User: A tyrosine sits at the end of an exposed strand in my target, the acyl-coenzyme A thioesterase THEM4. How does a 73-residue minibinder engage the site around it?

Target sequence: MSTWTLPEGLEAVSRGPGAPASGAALNPGWPRRFSSPGPEEDLWGTRFYAGDGASVTGQFEVLPELEGGPGVIHGGVMAAIFDELQGVLGIVTQLIAVTAHLEVDYRRPIPVGATVHLTSAVEGRSGRKLYTTASARIDGELVASSQGIFVIIDPDAHYGDGASRALGISP

Starting binder: EYHPGGSAKNFRPMKVIVDVKAELDEKTKIFRKTFTFYGEKNGKLVEIAILTLTWKDGKLYVEAKDNPENLKD

Folding the sequences together gives this model.
């Protein structure tokens, strides 16, 4: 069962006018949008794709170096992937936001060697707060889920001049 | 032997609250995310791990510090 309780009165969030087409591969991380792009696997090979609405999908394989407890993914690695997954919703919505709150529910073991399929969506907004959810599935079975609150920011004010261009946001 | 996410043999479902801090140094282009993980014990949040991801010169560096004993009775 979800432990998430959405506030009342959330506004719907749509794809932004400059969003990549549904199904398009997304840049997975910050370093790839700066002058020194990282390798293709700069978040353990995780791939992200634009979804139909204010949503994204992704997948990754649980490589041996991602092991935490014997035979399973380190929960922190899973959480870092959930954070990035929910963060890339900003590419689709064209609303750049930073994490203010993140919860992760570990529901089933995520074995080393598994292929994990990810989905995430913006559930709504209230002012500058975006309320997000995400799910991880192996062979269709829910193994972990996450919920987040992201605060919409001006990247140049938050990180400094040039950050908007580095993140692919129009000036 | 406790980790967030458990093990295949001793798995226990678990909810974790995560504080995330992201920092960009414009001059060096170093980007860092620090994840502080909290489990709940008797209604209290207890720190159980810190994960630091640093992107530098096109590479990802990972540092993890686990404090699983903080969830033990």
């Amino acid at each position: 069962m979800s432990t998430w309780t959405l506030p009342e009165g959330l506004e719907a969030v749509s794809r932004g006018p400059g969003a990549p087409a549904s199904g398009a591969a997304l840049n997975p991380g910050w370093p790839r949008r700066f002058s020194s792009p990282g390798p293709e696997e700069d978040l353990w090979g995780t791939r992200f794709y634009a979804g139909d609405g204010a949503s994204v999908t992704g997948q990754f394989e649980v490589l041996p170096e991602l092991e935490g407890g014997p035979g399973v993914i380190h929960g922190g690695v899973m959480a870092a992937i959930f954070d990035e997954l929910q963060g890339v919703l900003g590419i689709v919505t064209q609303l750049i936001a930073v994490t203010a709150h993140l919860e992760v529910d570990y529901r089933r073991p995520i074995p080393v060697g598994a292929t994990v399929h990810l989905t995430s969506a913006v559930e709504g907004r209230s002012g500058r707060k975006l309320y997000t959810t995400a799910s991880a599935r192996i062979d269709g079975e829910l193994v972990a889920s996450s919920q987040g609150i992201f605060v919409i920011i001006d990247p140049d004010a938050h990180y400094g001049d040039g950050a908007s261009r580095a993140l692919g946001i129009s000036p | 032997e406790y980790h967030p996410g458990g093990s295949a043999k001793n798995f226990r479902p678990m909810k974790v609250i995560v504080d995330v801090k992201a920092e960009l140094d414009e001059k060096t282009k170093i980007f860092r995310k620090t994840f502080t993980f909290y489990g709940e014990k008797n209604g209290k949040l207890v720190e159980i791990a810190i994960l630091t991801l640093t992107w530098k010169d096109g590479k990802l560096y990972v540092e993890a510090k686990d404090n699983p004993e903080n969830l033990k009775d």

Advisor: That tyrosine is Y106. The binder's first strand pairs with this target strand through backbone hydrogen bonds to L102, V104 and Y106. The rest of its sheet covers target W44 and the helix from G75 to E84, while its N-terminal loop reaches target G68 and G75. All structures and effects described here come from computational prediction, and none has been confirmed by experiment.

User: What does F11L do in that N-terminal loop?

Advisor: This variant is expected to be a weaker binder than the starting design. Binder F11 rests against target Y106, R107, R108 and P109, whereas leucine only grazes R107 and P109. The broad aromatic ring probably covers this stretch in a way the smaller, branched side chain cannot. The starting design remains the parent, meaning the best design so far, on which the next variant is built.

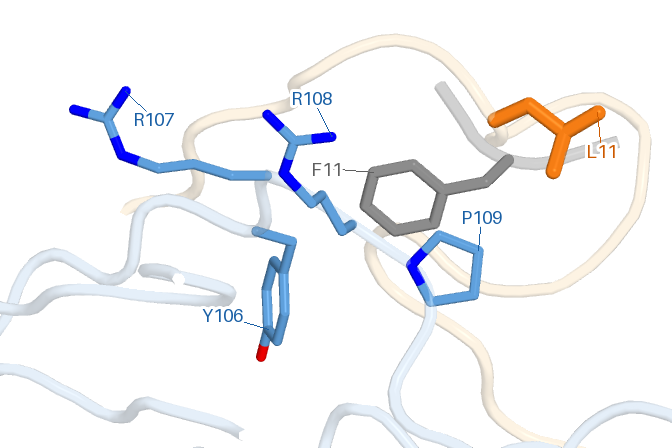
Binder mutation F11L beside target Y106, R107, R108 and P109, with the old side chain gray, the new one orange and target residues blue. Only one of the repeated predictions is pictured each time, with dashes for its possible hydrogen bonds; a bond that most other predictions lack is treated as absent in the text.

User: And E26V, in the loop after the first strand?

Advisor: A stronger binder is expected. The glutamate only skims target Y159, G160 and D161, while valine settles against G162 and A163. A compact nonpolar group plausibly suits these small residues, and removing a negative charge near D161 may also help. E26V is carried forward in the new parent.

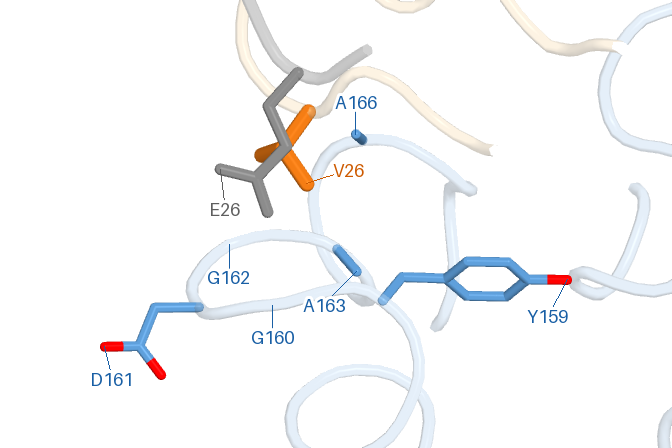
E26V with target Y159 through A163 and A166.

User: What about F35V+L60R, on the second and fourth strands?

Advisor: The pair is predicted to weaken binding, so it is dropped. Binder F35 lies on target A80 and D83, and valine keeps no lasting contact there. Binder L60 touches target W44 and has a backbone hydrogen bond to E41; arginine exchanges both for contact with target F34. Binder V20 also loses target L102. Reduced hydrophobic coverage is a likely cause, but neither mutation can be blamed individually.

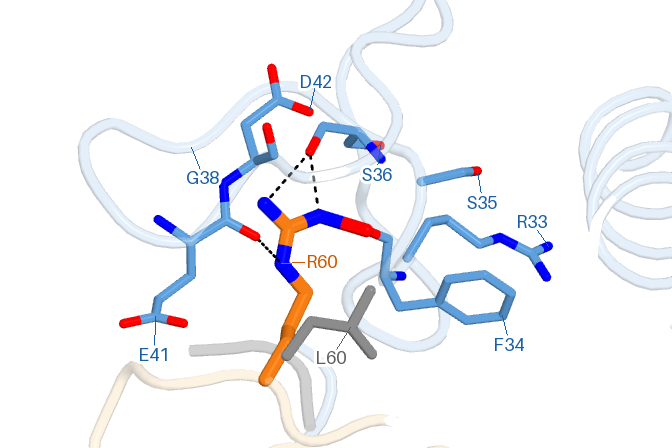
L60R near target F34, E41 and neighboring residues.

User: How does D66S fare on the fourth strand?

Advisor: It is expected to bind about as well as the parent, which stays. Serine gives up the aspartate's hydrogen bond to target H74. Meanwhile, binder Y2 gains a backbone hydrogen bond with target G75 and contact with G76, and binder H3 reaches target G69. These gains may offset the loss.

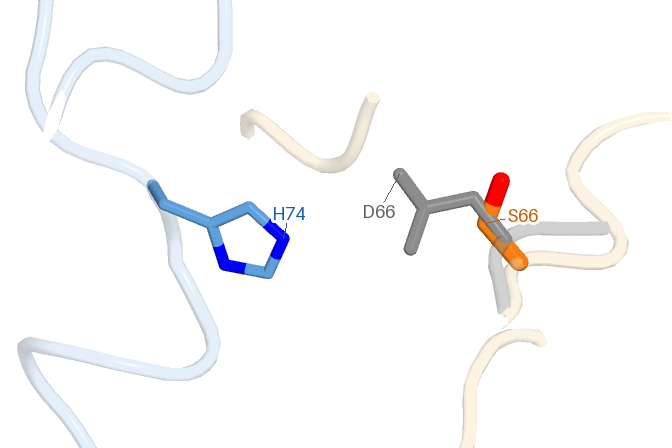
D66S beside target H74.

User: What happens with K15A on the first strand?

Advisor: Predicted binding is essentially unchanged. Alanine cannot form the lysine's salt bridge with target E103 and only brushes the target. Binder V16 gains packing against target V104, while binder D66 loses its bond to target H74. The salt bridge appears dispensable, perhaps because water competes for these charges. The parent keeps K15.

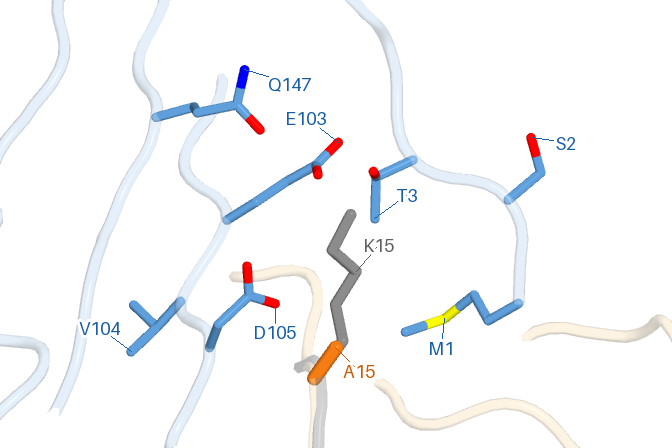
K15A with target E103, V104, D105 and nearby N-terminal residues.

User: And K29Y on the second strand?

Advisor: This should be neither a stronger nor a weaker binder, according to the prediction. Lysine and tyrosine both lean on target A166, so the ring finds no additional partner, and binder F31 loses contact with target Y159. The mutation is not kept.

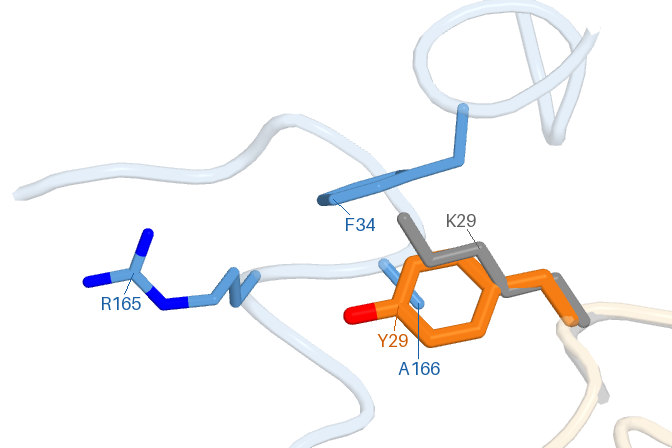
K29Y near target F34, R165 and A166.

User: What comes of I17N+W55Y, on the first and third strands?

Advisor: Expected binding stays about level. Binder I17 lies against target E103, whereas asparagine hydrogen-bonds to target H101, as binder V18 and D19 now do too. At binder position 55, a glancing contact with target L43 becomes packing against G38 and P39, but binder V62 loses target W44. New hydrogen bonds need not give a net gain, since polar groups must shed water to form them. The parent is unchanged.

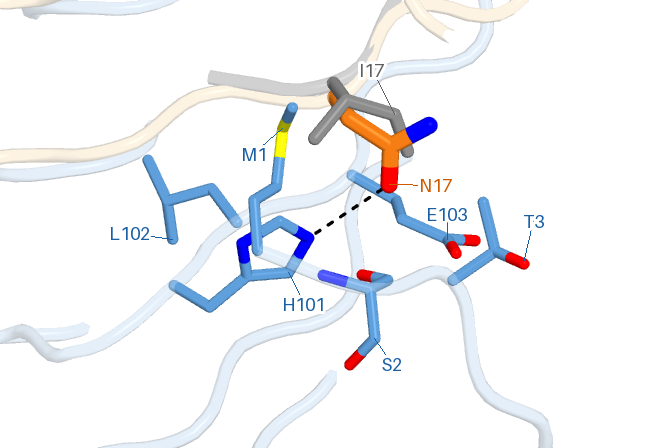
I17N beside target H101, L102, E103 and the target's N-terminus.

User: What about P4F in the N-terminal loop?

Advisor: This variant is expected to be a stronger binder. Proline touches target G75 and Y106. Phenylalanine keeps both, adds H74 and G76, and forms a backbone hydrogen bond with G75, while binder H3 gains contact with target G69 and P70. Glycines leave the target backbone exposed, which may suit a flat ring, and replacing proline also frees a backbone NH. P4F joins E26V in the parent.

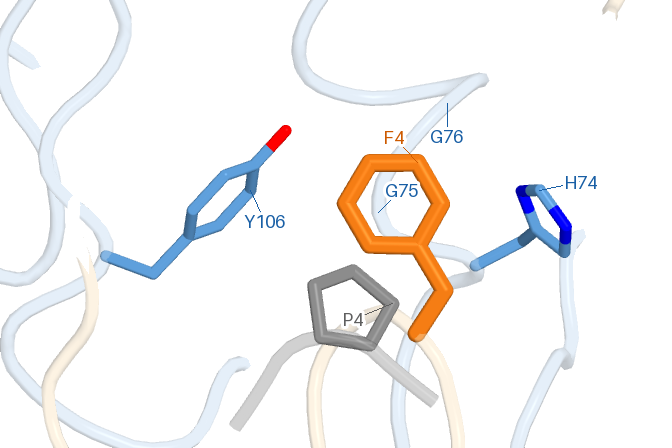
P4F with target H74, G75, G76 and Y106.

User: How does E40N on the second strand compare?

Advisor: It makes no appreciable difference to predicted binding. The glutamate touches target M1 and hydrogen-bonds to its backbone, while asparagine has no persistent partner. Chain ends are often mobile, which may explain why that contact counts for little. E40 stays.

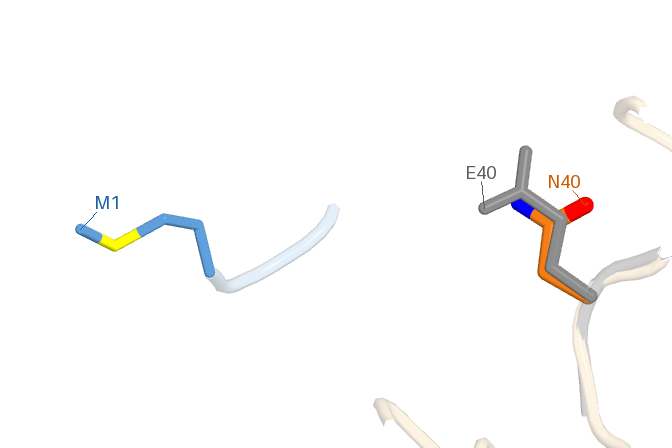
E40N near target M1.

User: And H3Y in the N-terminal loop?

Advisor: The variant is expected to match the parent. Either ring lies against target G69 and P70. Farther away, binder F31 gains target W30 and binder W55 gains target P31, without evident benefit. H3 is retained.

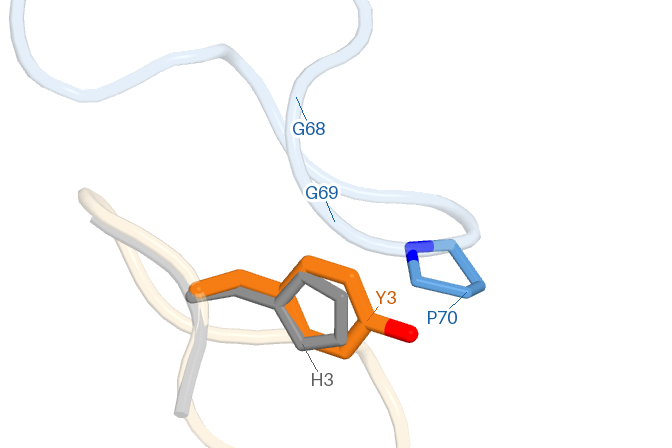
H3Y beside target G68, G69 and P70.

User: What does F4Y do?

Advisor: It is expected to make a weaker binder. Tyrosine still covers target H74, G75, G76 and Y106, but the backbone hydrogen bond with G75 is gone. Binder S7 loses its contact with target P70, binder A8 its backbone bond to that proline, and binder M14 its packing against target Y106. The added hydroxyl may be hard to accommodate without shifting the whole loop. The parent keeps F4.

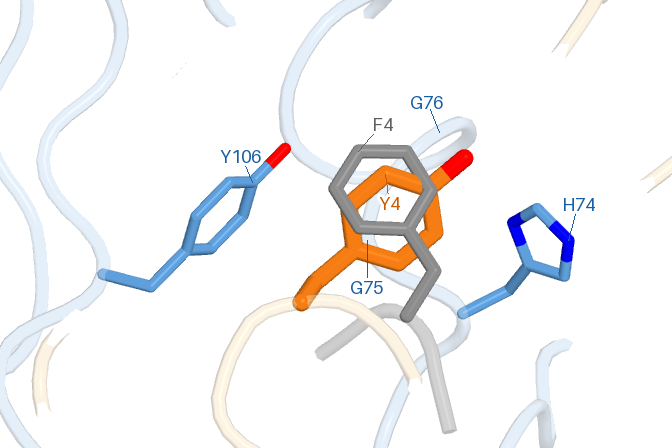
F4Y with target H74, G75, G76 and Y106.

User: What about H3Y+F31L, pairing the loop with the second strand?

Advisor: Together they leave expected binding about where it is. Tyrosine again takes over the histidine's contacts with target G69 and P70. Binder F31 rests on target Y159, while leucine leaves it and only grazes target S35. Since H3Y alone is also neutral, the ring at position 31 seems to contribute little. Neither mutation is adopted.

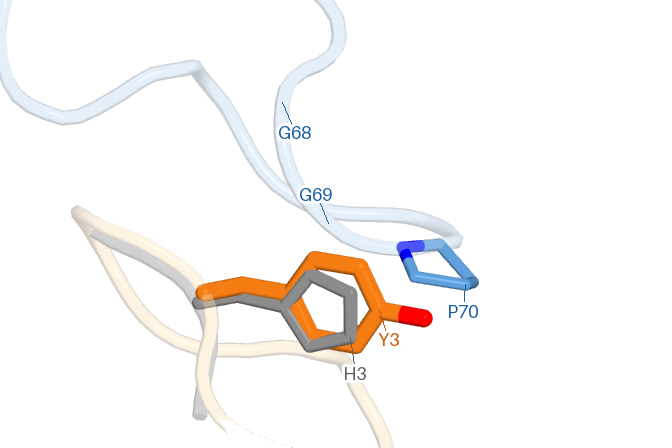
H3Y, from H3Y+F31L, near target G68, G69 and P70.

User: How does D66T fare?

Advisor: The prediction is a weaker binder, so D66 stays. Threonine loses both the hydrogen bond and the packing with target H74. Binder F4 also loses H74 and its backbone bond to target G75, and binder H3 leaves target P70. D66S removes the same side-chain bond without a penalty, so that loss alone is an incomplete explanation. Threonine's branching may disturb the nearby loop, or aspartate may matter more once F4 is present; the two variants have different parents.

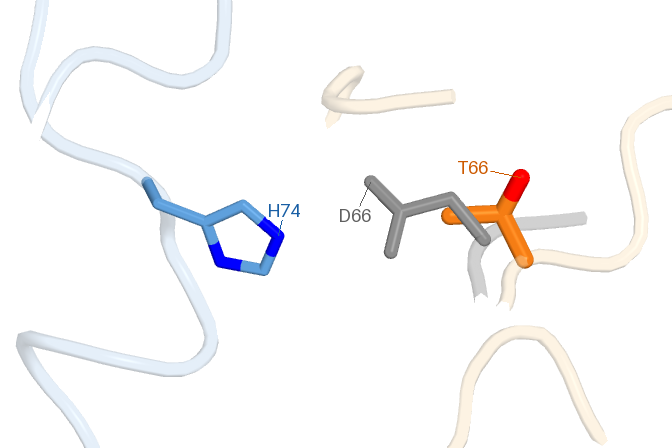
D66T beside target H74.

User: And A8R+G39R, in the N-terminal loop and second strand?

Advisor: This combination is expected to be a stronger binder. Binder R8 preserves the backbone hydrogen bond with target P70, and its long side chain reaches G71 and P111, although binder M14 loses its packing against target Y106. Binder position 39 has no stable target contact before or after. The new contacts suggest a role for R8, but replacing a strand glycine could also steady the sheet, and neither mutation is tested alone. Both enter the parent.

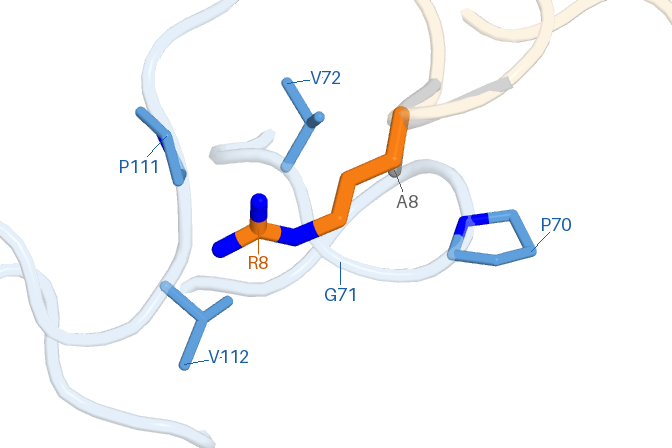
A8R with target P70, G71, V72, P111 and V112.

User: What does F31L do by itself on this parent?

Advisor: Binding is predicted to be much the same. Leucine trades the phenylalanine's contact with target Y159 for one with target F34. As in the earlier pair, the position tolerates either hydrophobic side chain. F31 remains.

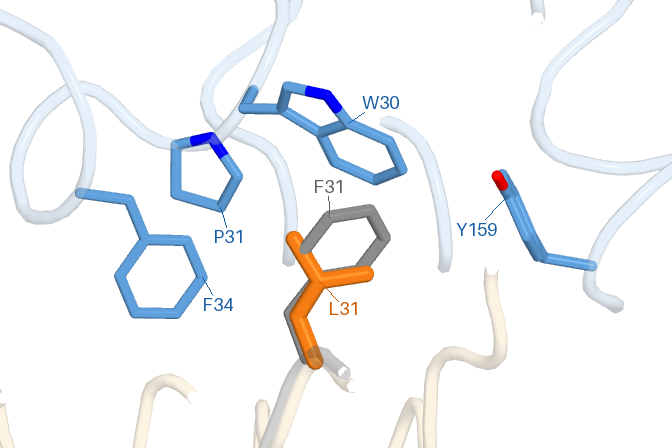
F31L among target W30, P31, F34 and Y159.

User: What about L24F+V26P, where the first strand runs into its loop?

Advisor: No real change in binding is expected. Binder L24 already contacts target Y159, A163 and L167. Phenylalanine adds target P37 and A166, and binder F31 also reaches P37. Proline keeps the valine's contacts with target G162 and A163. The contacts do not explain why the broader coverage brings no gain, and the parent stands.

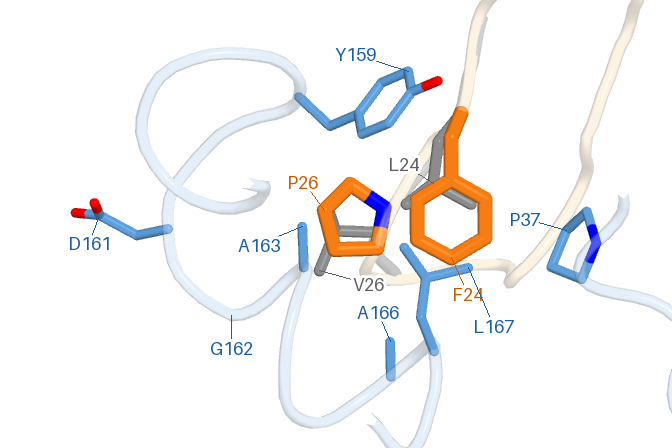
L24F+V26P with target P37, Y159, G162, A163, A166 and L167.

User: And the two loop mutations G6S+G58N?

Advisor: This variant is expected to be on a par with the parent. Binder position 6 only skims target G69 and V72 either way, and position 58 swaps a faint contact with target S36 for one with P39. Binder K15 gains target M1, while binder S7 and R8 lose target G69 and G71, respectively. Both mutated positions look peripheral, and the glycines stay.

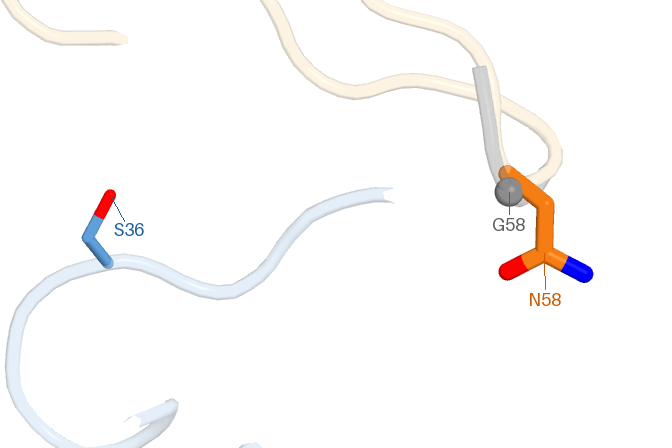
G58N near target S36.

User: How does V26P behave alone?

Advisor: Its predicted binding is comparable to the parent's, so V26 stays. Proline and valine both sit against target G162 and A163. Taken with E26V, this suggests that the patch suits a compact nonpolar residue without demanding one exact shape.

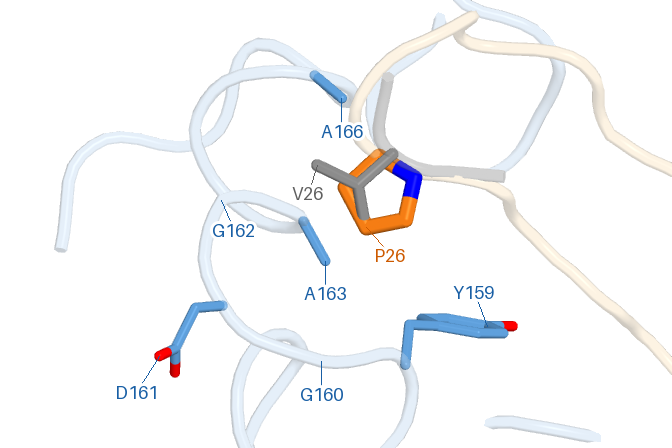
V26P with target Y159 through A163 and A166.

User: Which design is best overall?

Advisor: The one carrying P4F+A8R+E26V+G39R. It is expected to be a far stronger binder than the starting design, and its interface is predicted with confidence.

Its sequence is: EYHFGGSRKNFRPMKVIVDVKAELDVKTKIFRKTFTFYREKNGKLVEIAILTLTWKDGKLYVEAKDNPENLKD

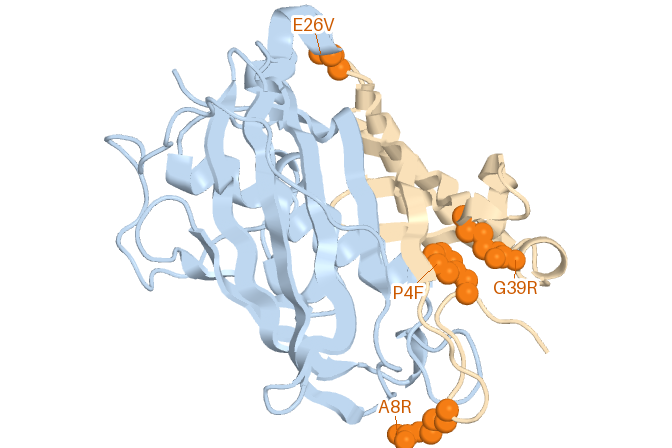
The whole final complex, with the target pale blue, the binder pale orange and the side chains that differ from the start as orange spheres.

User: What does this target want from a binder?

Advisor: The predictions favor a paired strand and a hydrophobic sheet face, flanked by closely fitting loops. Binder M14, V16 and V18 make backbone hydrogen bonds with target Y106, V104 and L102. Binder F35 and F37 cover the target helix from G76 to D83, binder K33 forms salt bridges with target D83 and E84, and binder L53, L60 and V62 gather around target W44. Most of these positions are not varied, so their importance is inferred from the structure.

In the binder's loops, the predictions favor phenylalanine at position 4 against target H74 to G76, phenylalanine at 11 over target Y106 to P109, and valine or proline at 26 against target G162 and A163. They also favor arginines at binder positions 8 and 39, taken together, and support keeping aspartate at 66 beside target H74.

The binder choices to avoid are tyrosine at 4, leucine at 11, glutamate at 26, threonine at 66 and the F35V+L60R pair. The substitutions tried at 3, 6, 15, 17, 24, 29, 31, 40, 55 and 58, some only in pairs, leave predicted binding about the same, even where they add contacts.